The target is ferredoxin, a small iron-sulfur protein that carries electrons. The site of interest is a cysteine-containing loop and the surface around it, and the binder is an antibody Fv.

Target sequence: MKVTLIPERCIACGLCQTYSDLFDYHDNGIVKFYQDDQLLAKEVESQPEILEAIKNCPTRALLKD

Starting Fv: VH: EVQLVESGGGLVQPGGSLRLSCAASGYTFDIPWAHWVRQAPGKGLEWIGGIDLNYGFTIFSPKFKGRFTISADTSKNTAYLQMNSLRAEDTAVYYCARNARYLRFAYWGQGTLVTVSS VL: DIQMTQSPSSLSASVGDRVTITCRASSSINYKHFHWYQQKPGKAPKLLIYSATTLKSGVPSRFSGSRSGTDFTLTISSLQPEDFATYYCQQGASGSNPFTFGQGTKVEIK

Co-folded model of the target and the binder:
């Protein structure tokens, strides 16, 4: 499954990392992938915690295909 | 320092309409979300909704969803609150605010008073 | 949605008193999403403490925040004349209403 970030939609709430360590944050709290400041899309194994993070993003800044 | 300035408040009759503006100056905001928060005289704070000034995506308190409209002009770094069919209970000071990480409101304007009265 | 209940609703105190204000969340919240504001008459609210315990830059050290379970506490160790104000708690958690304020606590001069 391909997970895509839309940083422009991110409200910096900090919730997605509470579901999955796939996600991390810049210093201002805007979402990024863990250990990668530049990547905006990543192929990952489908996991329930990643799906929950996407579902619960209040501004839909996280997408799956 | 960051300055947020609300304008457009005033006296309006029940059933009327009013558009409030929130202009930002000073710093470039790391988080592009602006919010409207109101406070009726002698009452507490009530979040209305917010807008992403770069993308235009909006979120609303369930209480206000469908009652008010939020828009933005990114070229002017300005958010707007459109209020229609105003009632006496909409009388309040209306603040704009900007959130920081963990949804704290780190920056506030001084507010603009809207009075809905016959 | 999460309800935030402050107590007391108001209090009277003298300069130098220790003041404690409590805010209770109706269900569990992450402390990082809990914040305190100070509001003086005719002014906008100001962020005082964020993430339950962190003082905003420029806030005097007489202010502190703590938490225990769903109870969050704001303490002023020695009240000063400029501290007479209304204090609001706020949560910034997920849900259909991600911004919920307590009803406020007014601190008045005795």
């Amino acid at each position: 499954m391909k997970v895509t970030l839309i940083p422009e939609r991110c409200i910096a709430c900090g919730l997605c990392q509470t579901y999955s360590d796939l996600f991390d944050y810049h210093d201002n709290g805007i979402v990024k992938f863990y250990q990668d400041d530049q990547l905006l899309a990543k192929e990952v194994e489908s996991q329930p915690e990643i799906l929950e993070a996407i579902k619960n993003c209040p501004t839909r800044a996280l997408l799956k295909d | 320092e960051v300055q947020l300035v609300e304008s457009g408040g005033g006296l309006v009759q029940p059933g009327g309409s009013l558009r409030l503006s929130c202009a930002a100056s000073g710093y470039t905001f790391d988080i592009p979300w602006a919010h409207w928060v109101r406070q009726a005289p002698g009452k507490g704070l009530e979040w209305i909704g917010g807008i992403d000034l770069n993308y235009g995506f909006t979120i609303f308190s369930p209480k206000f969803k469908g009652r008010f409209t939020i828009s933005a002009d990114t070229s002017k770094n300005t958010a707007y609150l459109q209020m229609n069919s105003l009632r006496a209970e909409d009388t309040a000071v209306y603040y704009c605010a900007r959130n920081a990480r963990y949804l704290r409101f780190a920056y506030w304007g001084q507010g603009t008073l809207v009075t809905v009265s016959s | 949605d999460i309800q935030m209940t402050q107590s007391p609703s108001s209090l009277s105190a003298s300069v130098g008193d220790r003041v404690t204000i409590t805010c209770r969340a109706s269900s569990s919240i992450n402390y990082k999403h809990f914040h305190w504001y100070q509001q003086k008459p005719g002014k906008a609210p100001k962020l005082l403490i964020y993430s339950a315990t962190t003082l905003k830059s420029g806030v005097p050290s007489r202010f502190s925040g703590s938490r225990s379970g769903t109870d969050f506490t704001l303490t002023i160790s020695s009240l000063q004349p400029e501290d007479f104000a209304t204090y609001y708690c706020q949560q910034g958690a997920s849900g259909s209403n991600p911004f919920t304020f307590g009803q406020g606590t007014k601190v008045e001069i005795k």

Numbering is sequential along each chain, and antibody residues are marked VH or VL. Every structure and effect described here is computed, and none has been confirmed by experiment.

In the starting model, VH W33, VH N99, VH Y102 and VL H33 hydrogen-bond to the target backbone from R9 to C13, while VH I31, W33 and L103 surround target I11. Each mutant is compared with the baseline, the best design so far.

The first mutant, VH Y102D in CDR-H3, leaves computed binding about level, so the baseline stays. Aspartate gives up the tyrosine's contact with target G14 but keeps the hydrogen bond to target A12. That bond joins two backbones, which may explain why such a different side chain is tolerated.

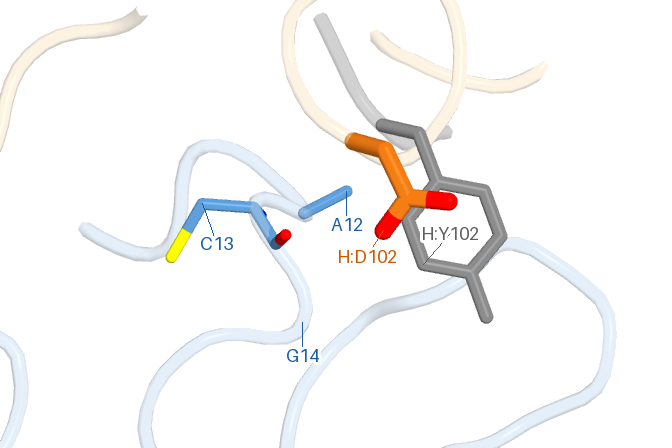
VH Y102D beside target A12, C13 and G14, with the old side chain gray, the new one orange and target residues blue. Throughout, dashed lines are the polar contacts of just the one model drawn; some don't hold up in repeat predictions, and the text doesn't count them.

VH N99Q, also in CDR-H3, is predicted to destabilize the complex. Asparagine hydrogen-bonds to the backbone of target I11, whereas the mutant cannot be placed reliably. Glutamine carries the same amide one methylene farther out, so reach probably matters here.

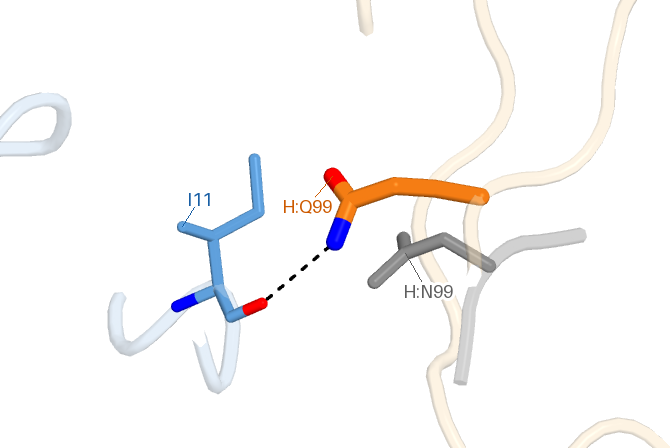
VH N99Q beside target I11.

VH D52I with VH L103I is predicted to bind far more weakly. In the baseline, VH D52 in CDR-H2 grazes target E8 and R9, and VH L103 rests against target I11 and C13. The mutant's pose is uncertain. Losing a charge near the arginine or adding a branch near the CDR-H3 backbone could be responsible.

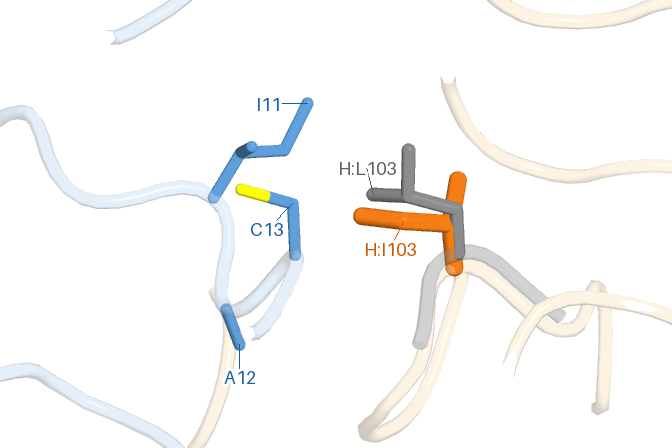
VH L103I laid onto the earlier design's pose, with target I11, A12 and C13.

With VH Y55W and VH N99D, the modelled interaction gets much weaker, and no dependable pose emerges. Tryptophan enlarges a residue that only brushes target E8. Aspartate lacks the amide donor that VH N99 can offer the backbone of target I11, a plausible cost, though the pairing prevents assigning blame.

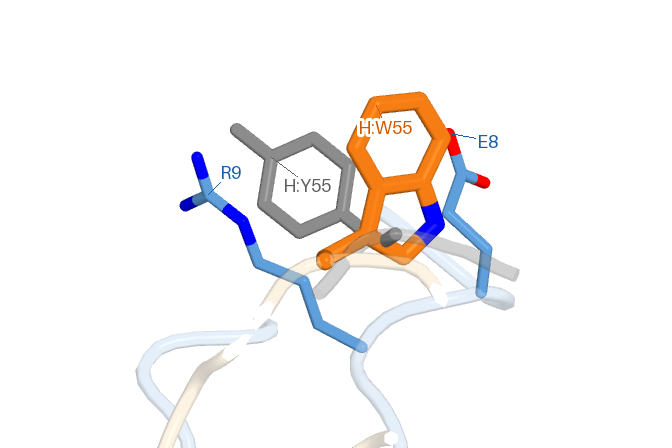
VH Y55W beside target E8 and R9.

VH L103E makes little difference to computed binding and is not kept. Glutamate loses the leucine's packing against target I11 and C13, and the pose shifts. VH H35, I59 and Y102 gain contacts with target I11, P58 and N28, respectively. Meanwhile VH I31 leaves target A12, and the hydrogen bonds from VH W33 to target C10 and VH N99 to target I11 disappear. The gains may offset the losses.

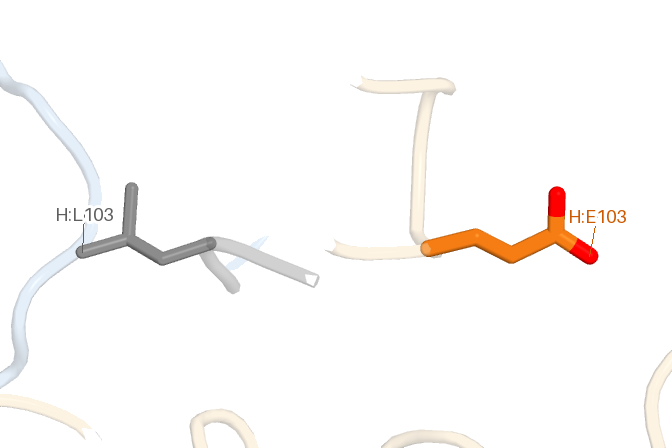
VH L103E, with the old binder laid onto the new pose.

VH I59P is predicted to destabilize the complex greatly. The isoleucine makes only glancing contact with target I11, P58 and T59, and the mutant has no well-defined placement. Proline restricts the backbone and removes its amide hydrogen, so the cost may lie in the shape of CDR-H2.

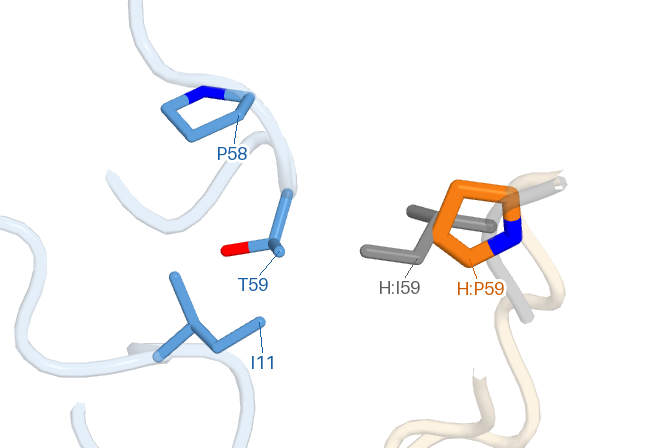
VH I59P laid onto the earlier design's pose, with target I11, P58 and T59.

Combining VH I31Q and VH W33Y in CDR-H1 sends computed binding down. VH I31 had covered target I11 and A12, while VH W33 had bonded to the backbone of target R9 and C10 and lain against R9, I11 and T59. The new contacts are uncertain, but a polar amide and a smaller ring may cover this patch less well.

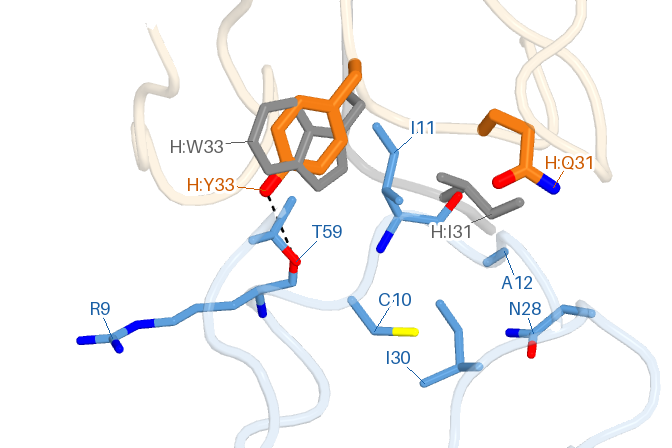
VH W33Y and VH I31Q with target R9 to A12, N28, I30 and T59.

VH R101F in CDR-H3 is predicted to bind more tightly and becomes the baseline. Arginine packed only against target G29, whereas phenylalanine also meets target Y25 and N28. A flat, rigid ring seems to suit a surface formed by a tyrosine and the exposed backbone around a glycine.

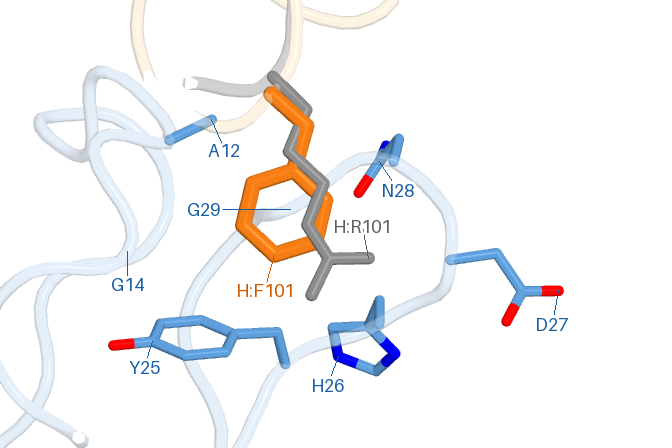
VH R101F with target A12, G14 and Y25 to G29.

On this new baseline, VH A100S with VH F101M weakens the modelled interaction. Serine, like alanine, only skims target A12. Methionine keeps target G29 but loses Y25 and N28, making the missing ring the likelier cause, although neither substitution is tested alone.

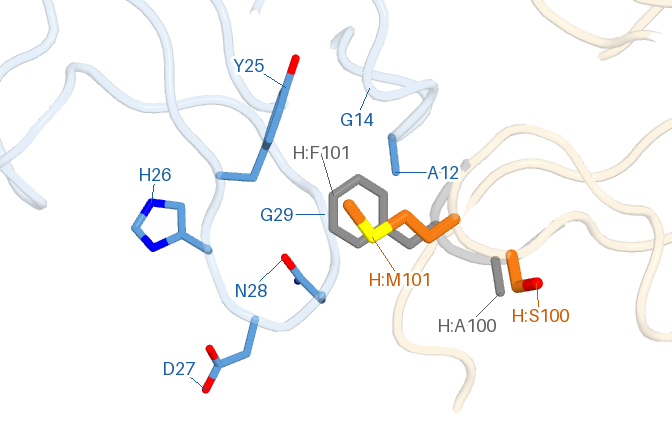
VH F101M and VH A100S with target A12, G14 and Y25 to G29.

VH A100H with VH Y102T lowers computed binding sharply. Histidine still makes scant contact with target A12, and threonine preserves the backbone bond to it while losing target G14. Nearby, VH F101 gains target A12, but both it and VH D30 lose target N28. Changing the ring's two neighbors may have altered how it sits.

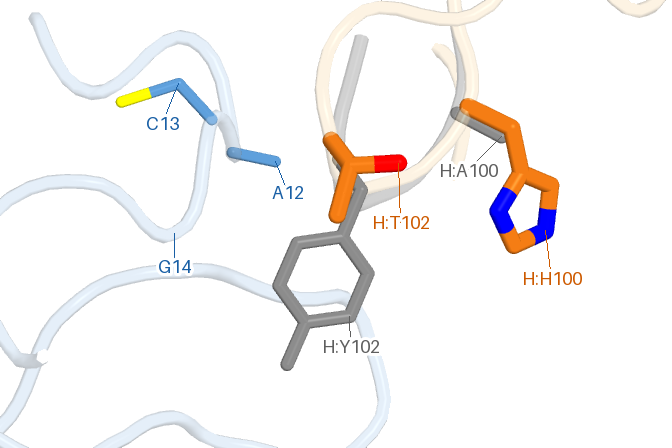
VH Y102T and VH A100H beside target A12, C13 and G14.

VH Y55H with VH F101L is predicted to bind much more weakly. The baseline sets VH Y55 against target E8 and VH F101 against target Y25, N28 and G29. Both replacements are smaller and might leave gaps, but the mutant's pose is too doubtful to show this.

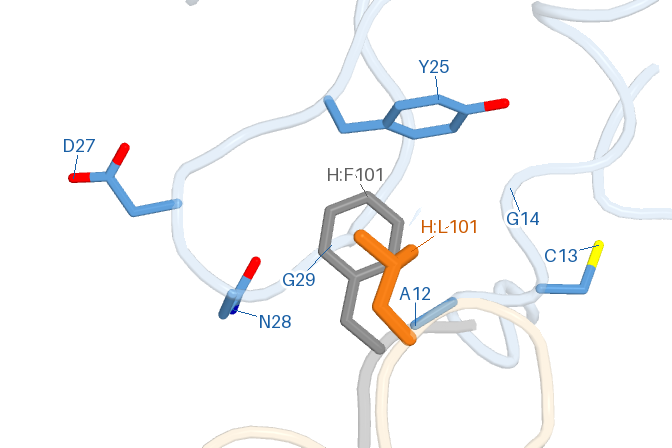
VH F101L with target A12 to G14, Y25 and D27 to G29.

VH N99Q with VH Y102F is predicted to destabilize the complex severely. The original residues bond to the backbone of target I11 and A12, and the mutant finds no reliable orientation. Phenylalanine removes only a hydroxyl that the backbone bond does not use, so suspicion falls on glutamine, already unfavorable alone.

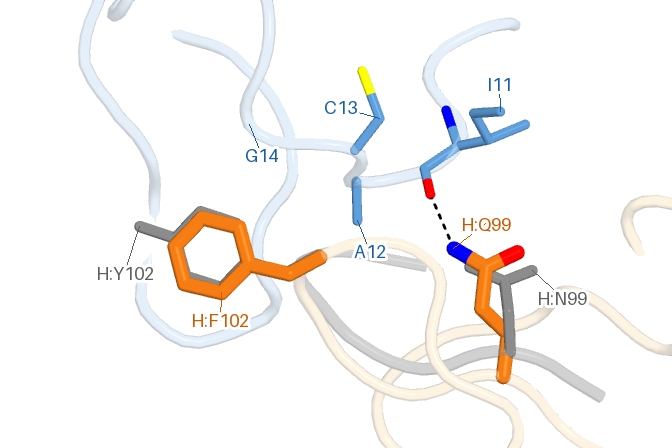
VH Y102F and VH N99Q beside target I11 to G14.

With VH D30N and VL H33N, the modelled interaction gets stronger, and both substitutions join the baseline. Their own contacts do not explain why: VH N30 still meets target N28, and VL N33 in CDR-L1 still bonds to the backbone of target C13. Elsewhere, VH I31 gains target I30 and VH F101 gains target A12, suggesting a subtle settling that cannot be credited to either substitution.

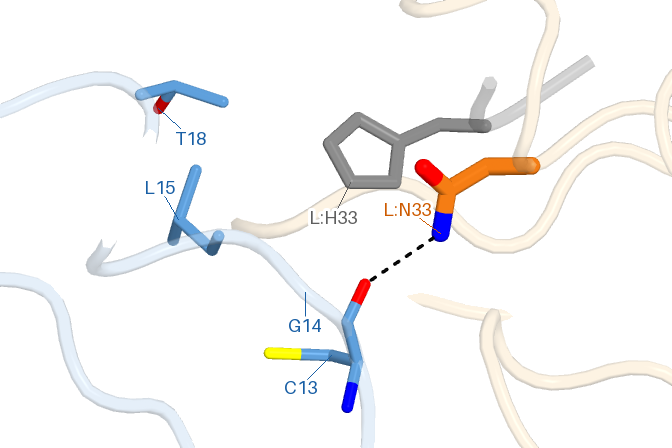
VL H33N beside target C13, G14, L15 and T18.

VH N99Q, made alone on the updated baseline, takes computed binding far down. Glutamine retains the hydrogen bond to target I11, but VH W33 loses its bond to target R9, VH Y55 leaves that residue, and VH I31 leaves target I30. The longer side chain apparently keeps its own bond at the expense of the surrounding fit.

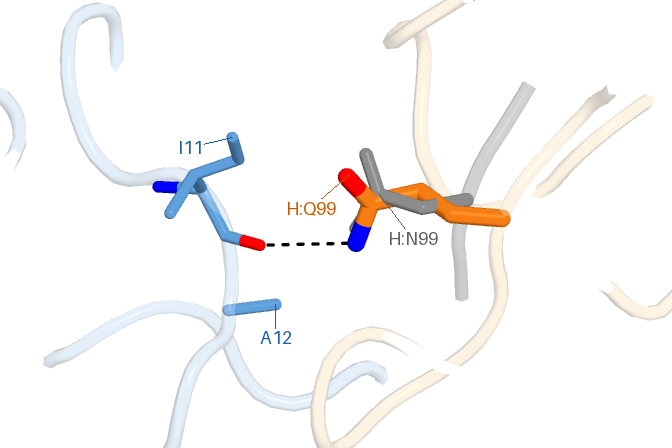
VH N99Q beside target I11 and A12.

VH F101L by itself is predicted to bind far more weakly. Leucine holds target A12 but loses Y25, N28 and G29. The VH W33 bond and VH Y55 packing at target R9 also go, as does the VH I31 contact with target I30. Hydrophobicity alone seems insufficient without the ring's breadth.

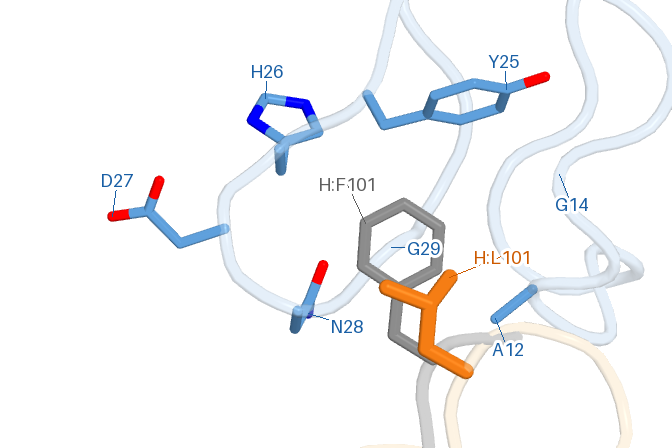
VH F101L with target A12, G14 and Y25 to G29.

VH I31L with VH D52N leaves the modelled interaction essentially unchanged, and the pair is not carried forward. Leucine loses the packing against target A12 and I30, while asparagine adds a hydrogen bond to the backbone of target E8. VH F57 and I59 pick up target R9 and T59, respectively, as VH W33 loses its bond to the former and packing on the latter, and VH Y55 leaves target R9. The exchange appears roughly even.

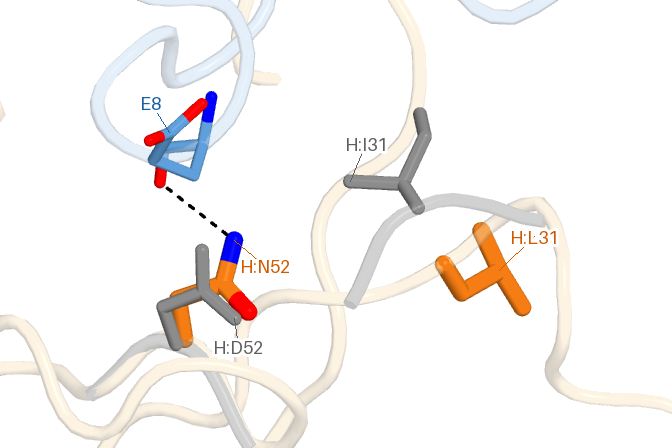
VH I31L and VH D52N near target E8, with the old binder laid onto the new pose.

VL P98L in CDR-L3 is predicted to stabilize the complex and enters the baseline. Proline had no consistent contact with the target, whereas leucine reaches target P58. The longer aliphatic side chain probably helps by covering that nonpolar ring.

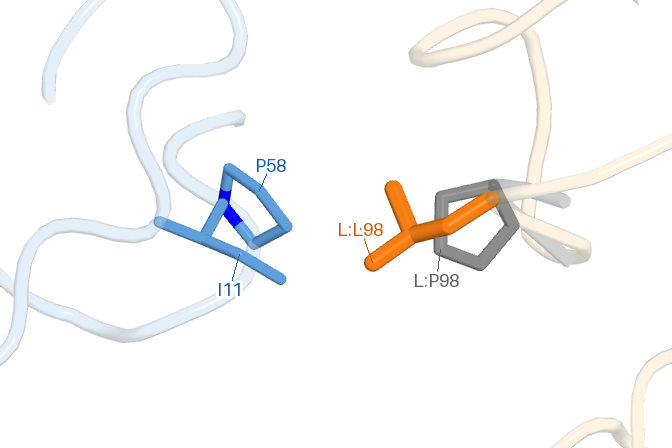
VL P98L beside target I11 and P58.

VH N30S is predicted to bind about as tightly as the baseline, which is retained. Serine keeps the packing against target N28 and adds a hydrogen bond to it. Such a bond may bring little net gain when it replaces bonds to water.

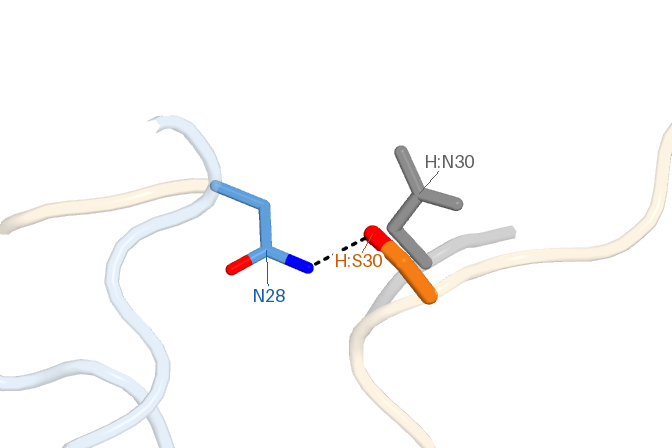
VH N30S beside target N28.

The best design overall carries VH D30N, VH R101F, VL H33N and VL P98L. It is predicted to bind far more tightly than the starting Fv, with a confidently modelled interface.

Final Fv: VH: EVQLVESGGGLVQPGGSLRLSCAASGYTFNIPWAHWVRQAPGKGLEWIGGIDLNYGFTIFSPKFKGRFTISADTSKNTAYLQMNSLRAEDTAVYYCARNAFYLRFAYWGQGTLVTVSS VL: DIQMTQSPSSLSASVGDRVTITCRASSSINYKNFHWYQQKPGKAPKLLIYSATTLKSGVPSRFSGSRSGTDFTLTISSLQPEDFATYYCQQGASGSNLFTFGQGTKVEIK

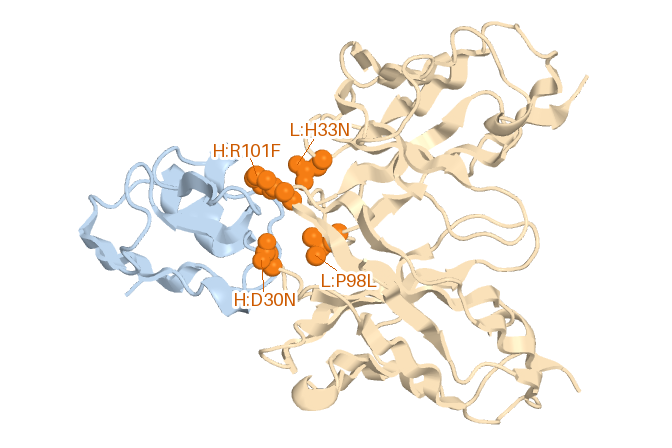
The final complex, with the target pale blue, the binder pale orange and side chains that differ from the start as orange spheres.

For this target, the predictions favor a binder that hydrogen-bonds along the backbone from R9 to C13. VH W33 serves target R9 and C10, VH N99 serves target I11, the VH Y102 main chain serves target A12, and VL N33 serves target C13. VH 99 is especially sensitive to length and favors the short amide of asparagine. Around this core, the models prefer an aromatic ring at VH 101 against target A12, Y25, N28 and G29, and an aliphatic side chain at VL 98 that reaches target P58. The asparagines at VH 30 and VL 33 are supported only as a pair.

There is some predicted latitude: serine at VH 30, aspartate at VH 102 and glutamate at VH 103 each change little, though the last shifts the pose. The clearest things to avoid are glutamine at VH 99, leucine in place of the VH 101 ring and proline at VH 59. Replacing VH W33, Y55 or A100 also calls for caution, although that evidence comes only from paired substitutions.